The binder covered a surface of a DUF6950 domain-containing protein from Rhodobacterales that ran from the N-terminus along the first helix and across to a short strand and its neighboring loops near the C-terminus. That surface offered methionine, leucine and tyrosine side chains among a number of polar groups. All structures and binding outcomes here were computed, not measured.

Target sequence: MTPLYQELHAWMAKPFIWGETDCMICLADWVLRVTGKDPAASIRGVYDSRGSCQRETGFLRHPVDAVEACLDTIGGLPRVSLPSPGDVAVLMLRDGEGRHAPCGGIWLGTAWGCKGLSGTTTIKPAGVLEVLAIWGVGYDA

Starting binder, a 70-residue minibinder: SHSEEFKEEYRQMHEQQMQQFEQQMEANAKASKKAGKDDAKKLKERRQFLQSMYQNHKNFGPQMMEIISQ

Structure prediction before any mutation:
Amino acid sequence: MTPLYQELHAWMAKPFIWGETDCMICLADWVLRVTGKDPAASIRGVYDSRGSCQRETGFLRHPVDAVEACLDTIGGLPRVSLPSPGDVAVLMLRDGEGRHAPCGGIWLGTAWGCKGLSGTTTIKPAGVLEVLAIWGVGYDA
Amino acid sequence: SHSEEFKEEYRQMHEQQMQQFEQQMEANAKASKKAGKDDAKKLKERRQFLQSMYQNHKNFGPQMMEIISQ
């Protein structure tokens, strides 16, 4: 099993937990695996709810800024316009109640892998409301 | 793209994972019939965990197999 698929299976082994295994922390786990640097070192375990996630990181209202701030702590990753497998993104999705919500995603080649409240899933591009930003992670085989 | 051998190995792994969850859920059900008061809470918590993990793998496995096949 490739490192990319192993990462998605690691996400499946745990429930969604704010500040530990939420979509932003899970993307950081992947970046750490590929680059050796943890972009989320300062926020892991700092918040434990949706509300405290917003207060401590700003992710829910300003998701791209929040992810950029994390990535800046490890020297940044390049913004790209087209993803390669293993690249990470901030997506705008429709949640289970029909509202717009940001979510981190990993590009799997034909779909995004995402960690949500109901578990790990894949989302085809047609199901994404907007791709807000993509960062190149340098995973390429 | 992925080799036919890799795709088959992935499919077999998924089937084995589903069988393992089914077996653990059956074992939990049998233990629950015999449980005293002290063990009932732990067995209920384990049942809820197993059910949640079973549903996530049941939904995710086919999605991933589709991606691997492309």

In the starting model, the binder's first helix used H2, F6, Y10 and M13 to cover target M1, Y5 and H9. Its second helix laid H57, F60, M64, I67 and I68 across the target's helix and strand, with polar links from N56, Q63, E66 and Q70. Each trial made a swap in the template, meaning the best design so far, and was compared with it.

In trial 1, Y10F was predicted to make binding far poorer. Binder Y10, in the first helix, had rested against target M1 and H9 and formed a hydrogen bond to H9. Phenylalanine keeps the ring but lacks the hydroxyl, so the loss of that polar group may have mattered in the starting arrangement. The variant could not be placed reliably on the target, which left this an inference. The template kept its tyrosine.

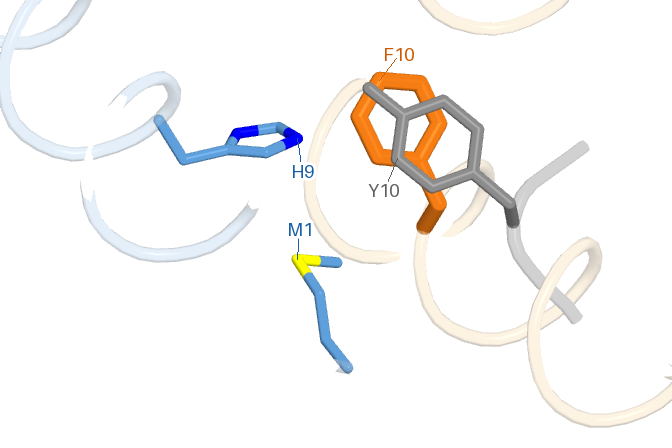
Y10F near target M1 and H9, with the old side chain in gray, the new one in orange and the target's residues in blue. These views use one predicted model apiece and draw its polar contacts as dashes; the text follows the consensus of the predictions, so the two can differ.

The E66R variant of trial 2 showed much poorer predicted binding. Binder E66, toward the end of the second helix, had formed a salt bridge with target K124. Arginine put a positive charge where that lysine had been met by a negative one, plausibly turning attraction into repulsion. No dependable model of the complex emerged, and the swap was dropped.

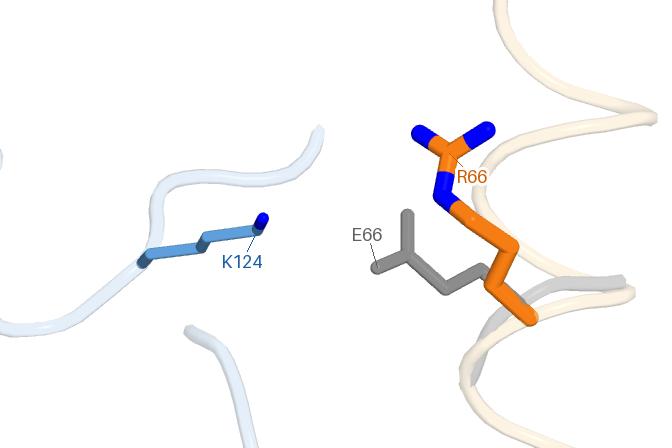
E66R beside target K124.

Judged against the template, H14T in trial 3 had a far looser predicted hold on the target. Binder H14, in the first helix, had made no consistent target contact, and the variant's bound position was uncertain, so the contacts did not explain the result. Threonine branches close to the backbone and suits helices poorly, which may have disturbed the segment carrying binder Y10 and M13. H14 stayed.

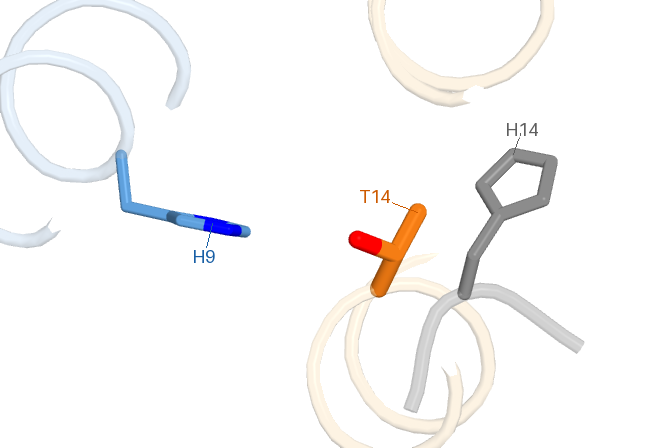
H14T with target H9.

Trial 4 concerned F21W, which did not appreciably change predicted binding. Neither the phenylalanine nor the larger tryptophan, further along the binder's first helix, kept in touch with the target. Elsewhere, binder M53 picked up a contact with target P15, to no evident benefit. The extra aromatic bulk seemed to be tolerated but unused, and it was not carried forward.

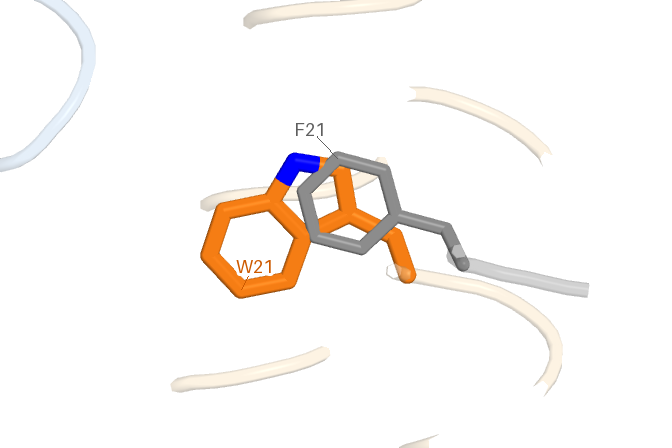
F21W, with no target residue close enough to be drawn.

Against the target, F6D in trial 5 made for a worse binder by prediction. The ring of binder F6, early in the first helix, had lain against target M1 and Y5, whereas the short, charged aspartate only grazed M1 and T2. Binder E9 gained contact with target M1, including a hydrogen bond to its backbone, and binder M53 reached target P15. However, binder Y10 lost its hydrogen bond to target H9, and binder I67 came away from target A111. The aspartate had apparently given up nonpolar contact without finding a firm polar partner. The template was unchanged.

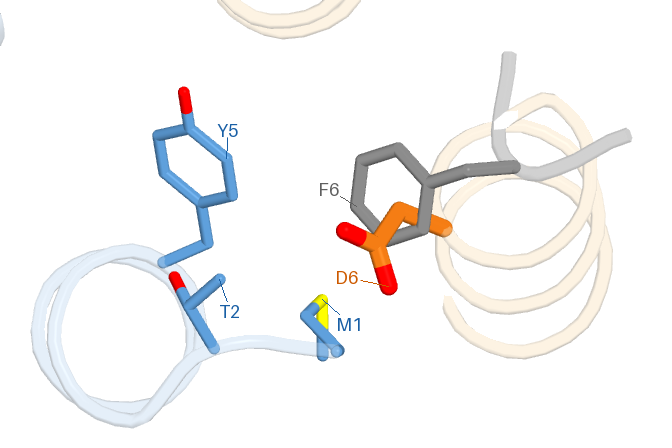
F6D among target M1, T2 and Y5.

For F6N in trial 6, the predicted verdict was a severely impaired binder. Asparagine is close to aspartate in size but uncharged, and it too removed the binder ring that had covered target M1 and Y5. The variant had no trustworthy bound model. Together, the two swaps suggested that the starting arrangement relied on that ring, and that negative charge alone was not the trouble in trial 5. F6 remained in place.

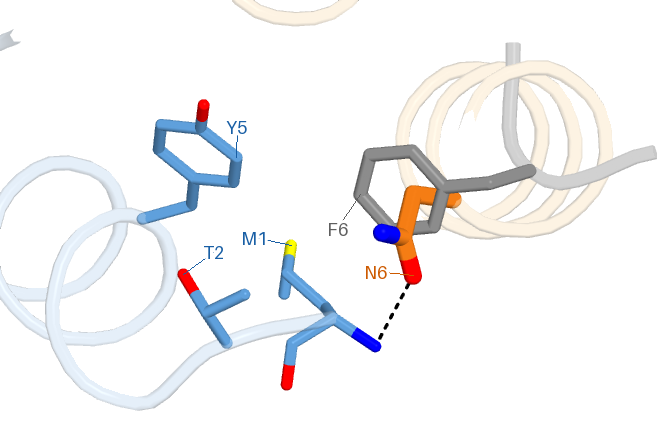
F6N among target M1, T2 and Y5.

With H57P in trial 7, binding was expected to be far poorer. Binder H57 sat within the second helix, against target M12 and between the contact residues N56 and F60. Proline cannot donate the backbone hydrogen bond a helix needs and tends to kink it. The prediction did not settle on a convincing complex, as might happen if this central stretch were distorted. The swap was discarded.

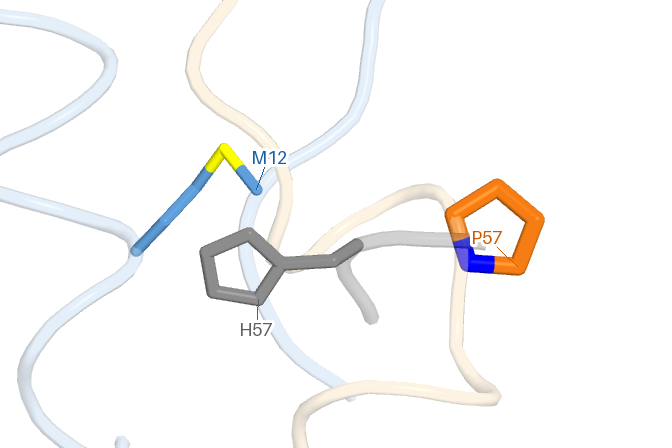
H57P and target M12, with the variant laid onto the earlier design's pose.

The H57A variant of trial 8 showed much better predicted binding. Alanine still touched target M12, as the histidine had, and the surrounding contacts shifted. Binder Q17 came against target H9, while binder E9 met target M1 and hydrogen-bonded to its backbone. Binder Y10 lost its hydrogen bond to target H9, M53 left target A13, and Q63 gave up one hydrogen bond to target T122.

A small, nonpolar, helix-favoring residue probably suited the methionine better than a bulky polar ring and let the binder settle differently. Proline at the same position had presumably failed through its effect on the backbone. The gain also indicated that the bond between binder Y10 and target H9 was dispensable in this new arrangement. H57A became the template.

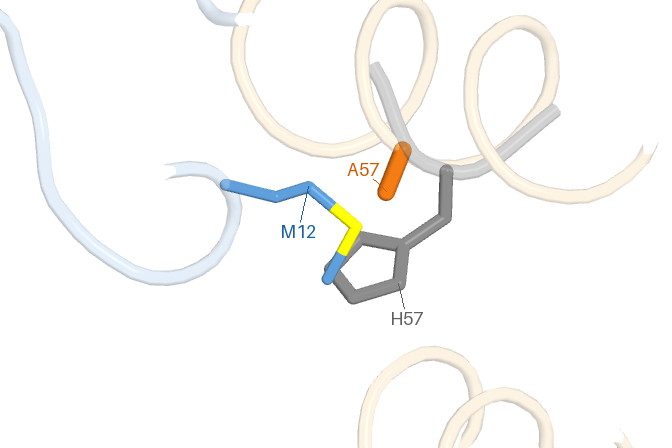
H57A beside target M12.

Judged against this new template, F6D in trial 9 had a firmer predicted hold. With A57 present, binder F6 had been resting on target T2 instead of M1 and Y5. Aspartate replaced that contact with a hydrogen bond to T2, and binder Y10 gained contact with target Y5.

The swap that had hurt in trial 5 thus helped here. The likely reason was that the ring had already left its nonpolar partners and now faced a threonine, which a carboxylate can pair with. A swap's value evidently depended on how the rest of the binder sat. F6D/H57A became the template.

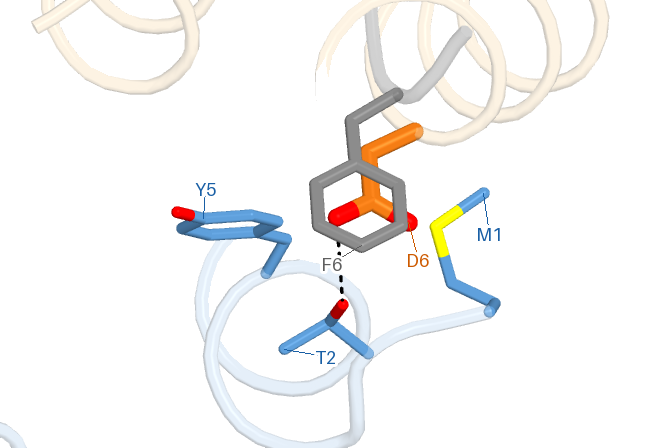
F6D with target M1, T2 and Y5.

Trial 10 returned to F21W, and predicted binding again hardly moved. This time binder F21 had been brushing target A13, and tryptophan reached far enough to lie against both M12 and A13. Binder Q17 lost its own contact with target A13, so the larger ring may simply have traded one contact for another. The template retained F21.

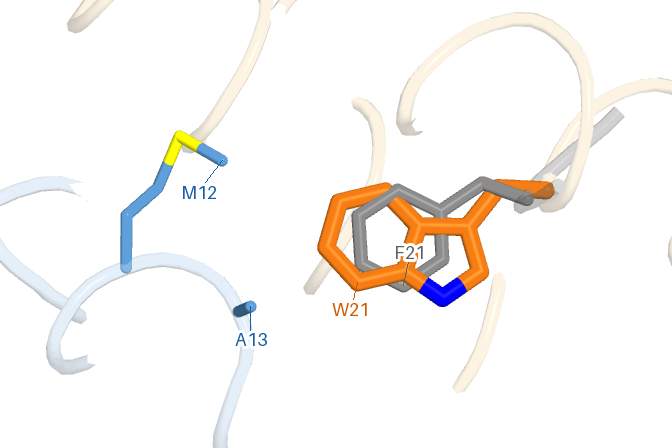
F21W next to target M12 and A13.

In trial 11, K58Q made for an essentially unchanged binder in the prediction. Although position 58 followed A57 in the binder's second helix, neither lysine nor glutamine engaged the target consistently. Adjacent residues in a helix point in different directions, which probably explained why removing this charge mattered so little. The swap was not kept.

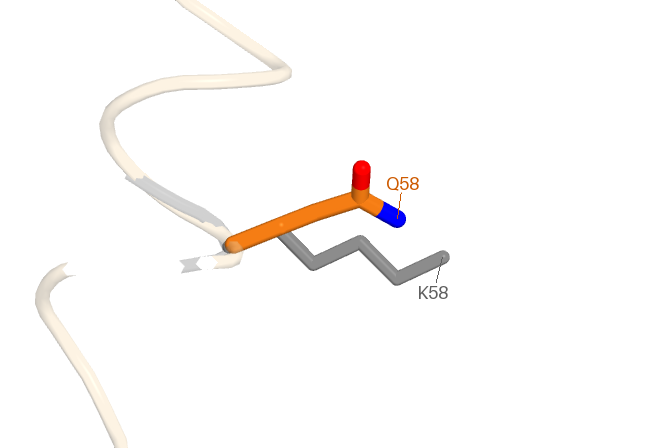
K58Q, with no target residue within drawing range.

The predicted verdict on I67V in trial 12 was an equivalent binder. Binder I67, near the end of the second helix, had nestled against target L108, A111 and T122. Valine, one carbon shorter, reached only L108. A branched nonpolar side chain against that leucine seemed sufficient, with the other contacts adding little. The template kept I67.

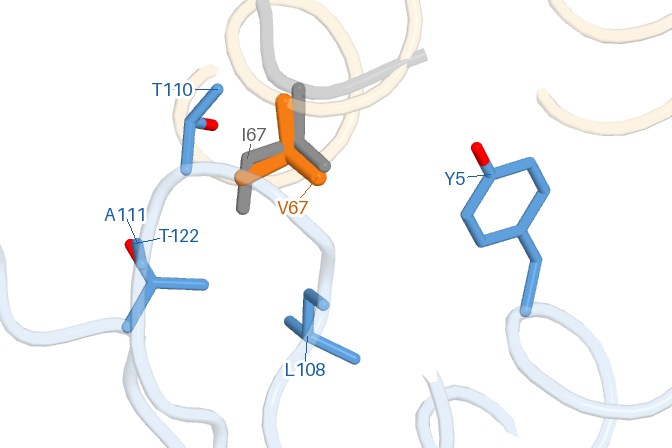
I67V among target Y5, L108, T110, A111 and T122.

With E45A in trial 13, binding was likely to be comparable, according to the model. Binder E45 lay in the second helix, ahead of the stretch that met the target, and neither it nor alanine made a lasting contact. Unlike E66, this glutamate had no target partner to lose, and unlike A57, this alanine had no target side chain to lean on. The template stayed as it was.

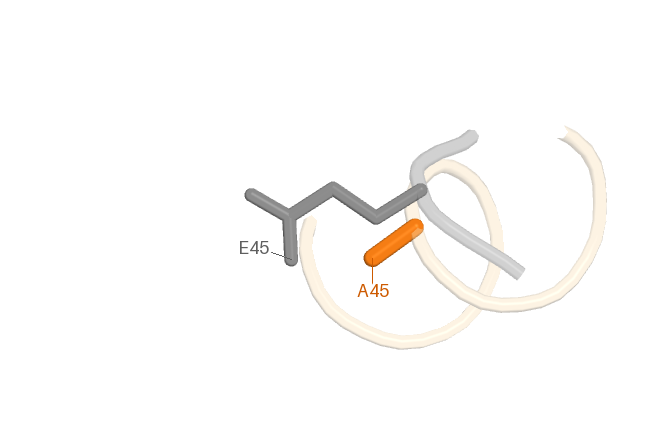
E45A, with no target residue near enough to be shown.

The F49Q variant of trial 14 showed about the same predicted binding. Binder F49, in the second helix, had leaned on target P15, and glutamine did so too. Binder F21 gained contact with target A13, while binder I67 lost touch with target T122. The methylene groups of glutamine apparently served this loop proline about as well as an aromatic ring. The swap was not adopted.

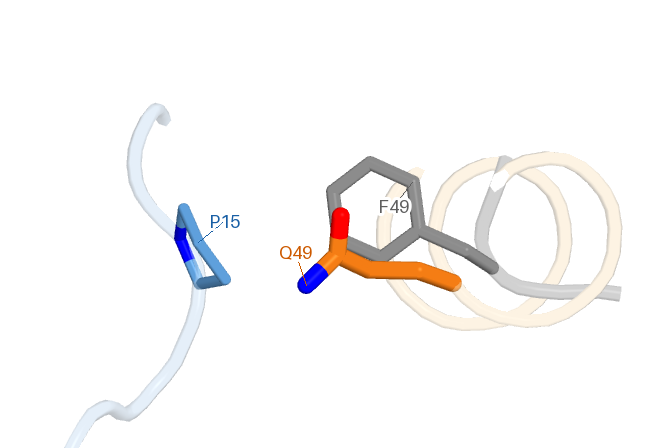
F49Q beside target P15.

Compared with the template, Q20I in trial 15 had a predicted hold that was neither firmer nor looser. Position 20, in the binder's first helix, made no regular target contact as glutamine or isoleucine, so the added nonpolar surface found nothing on the target to cover. Binder Q63 regained a hydrogen bond to target T122 without a clear benefit. Q20 was retained.

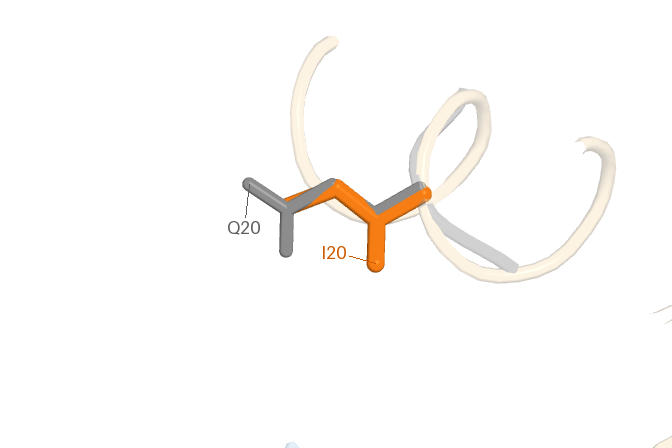
Q20I, with no target residue close enough to appear.

Trial 16 took up E5Q, which left predicted binding much as it was. Binder E5 sat just before D6 in the first helix, but neither it nor glutamine held a contact with the target. Neutralizing a carboxylate with no target partner appeared to be of little consequence, and the swap was set aside.

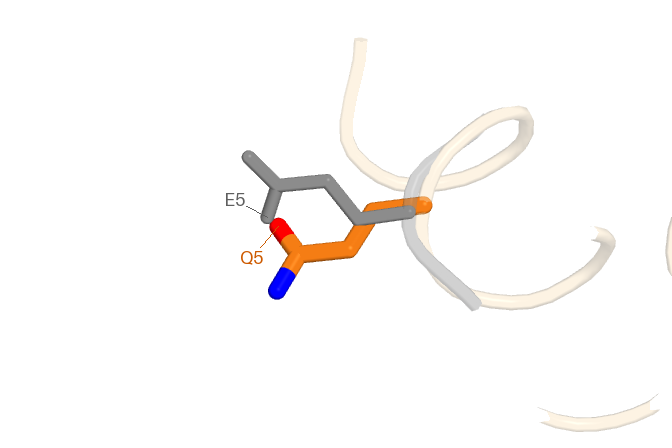
E5Q, with no target residue near enough to be drawn.

In trial 17, G61L made for a binder with roughly unchanged predicted affinity. Position 61 followed F60 in the binder's second helix, and neither glycine nor leucine made sustained contact with the target. Binder Q63 gained a hydrogen bond to target T122, while Q17 lost target M12 and I67 lost target T122. Leucine generally favors helices more than glycine does, but no advantage showed here, and G61 stayed.

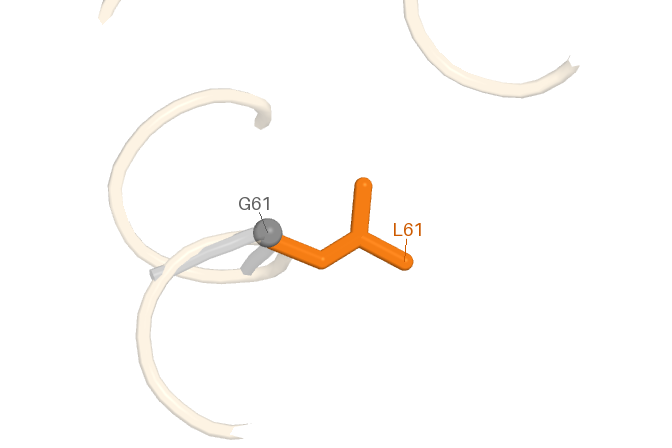
G61L, with no target residue close enough to be shown.

The best design overall was F6D/H57A, from trial 9. It was predicted to bind far better than the starting binder, and its interface was modelled with confidence.

Final sequence: SHSEEDKEEYRQMHEQQMQQFEQQMEANAKASKKAGKDDAKKLKERRQFLQSMYQNAKNFGPQMMEIISQ

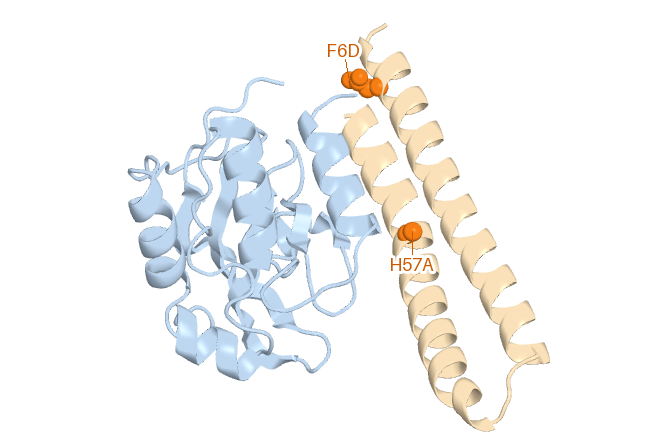
The whole final complex, with the target in pale blue, the binder in pale orange and the side chains that differ from the start as orange spheres.

The predictions favored an intact second helix presenting a nonpolar face. Binder position 57, against target M12, did best with a small, helix-friendly alanine. Binder F60 spanned target L8, M12 and T120 to T122, M64 covered Y5 and L8, and I68 met Y5, although those binder positions were never varied. Isoleucine or valine served at binder position 67 against target L108, and phenylalanine or glutamine at 49 against target P15. Among the polar links, an acidic residue at binder position 66 was favored opposite target K124, while the untested N56 and Q63 hydrogen-bonded to the target strand.

On the first helix, binder E9, Y10, M13, H14 and Q17 covered the target from M1 to A13. Position 6 favored aspartate, hydrogen-bonded to target T2, once A57 was present, but preferred its aromatic ring while it faced target M1 and Y5. The predictions argued against proline at binder position 57, a positive charge at 66, phenylalanine at 10, threonine at 14 and asparagine at 6, all tested only in the starting design. The swaps at binder positions 5, 20, 21, 45, 58 and 61, at or beyond the edge of the interface, offered no predicted gain.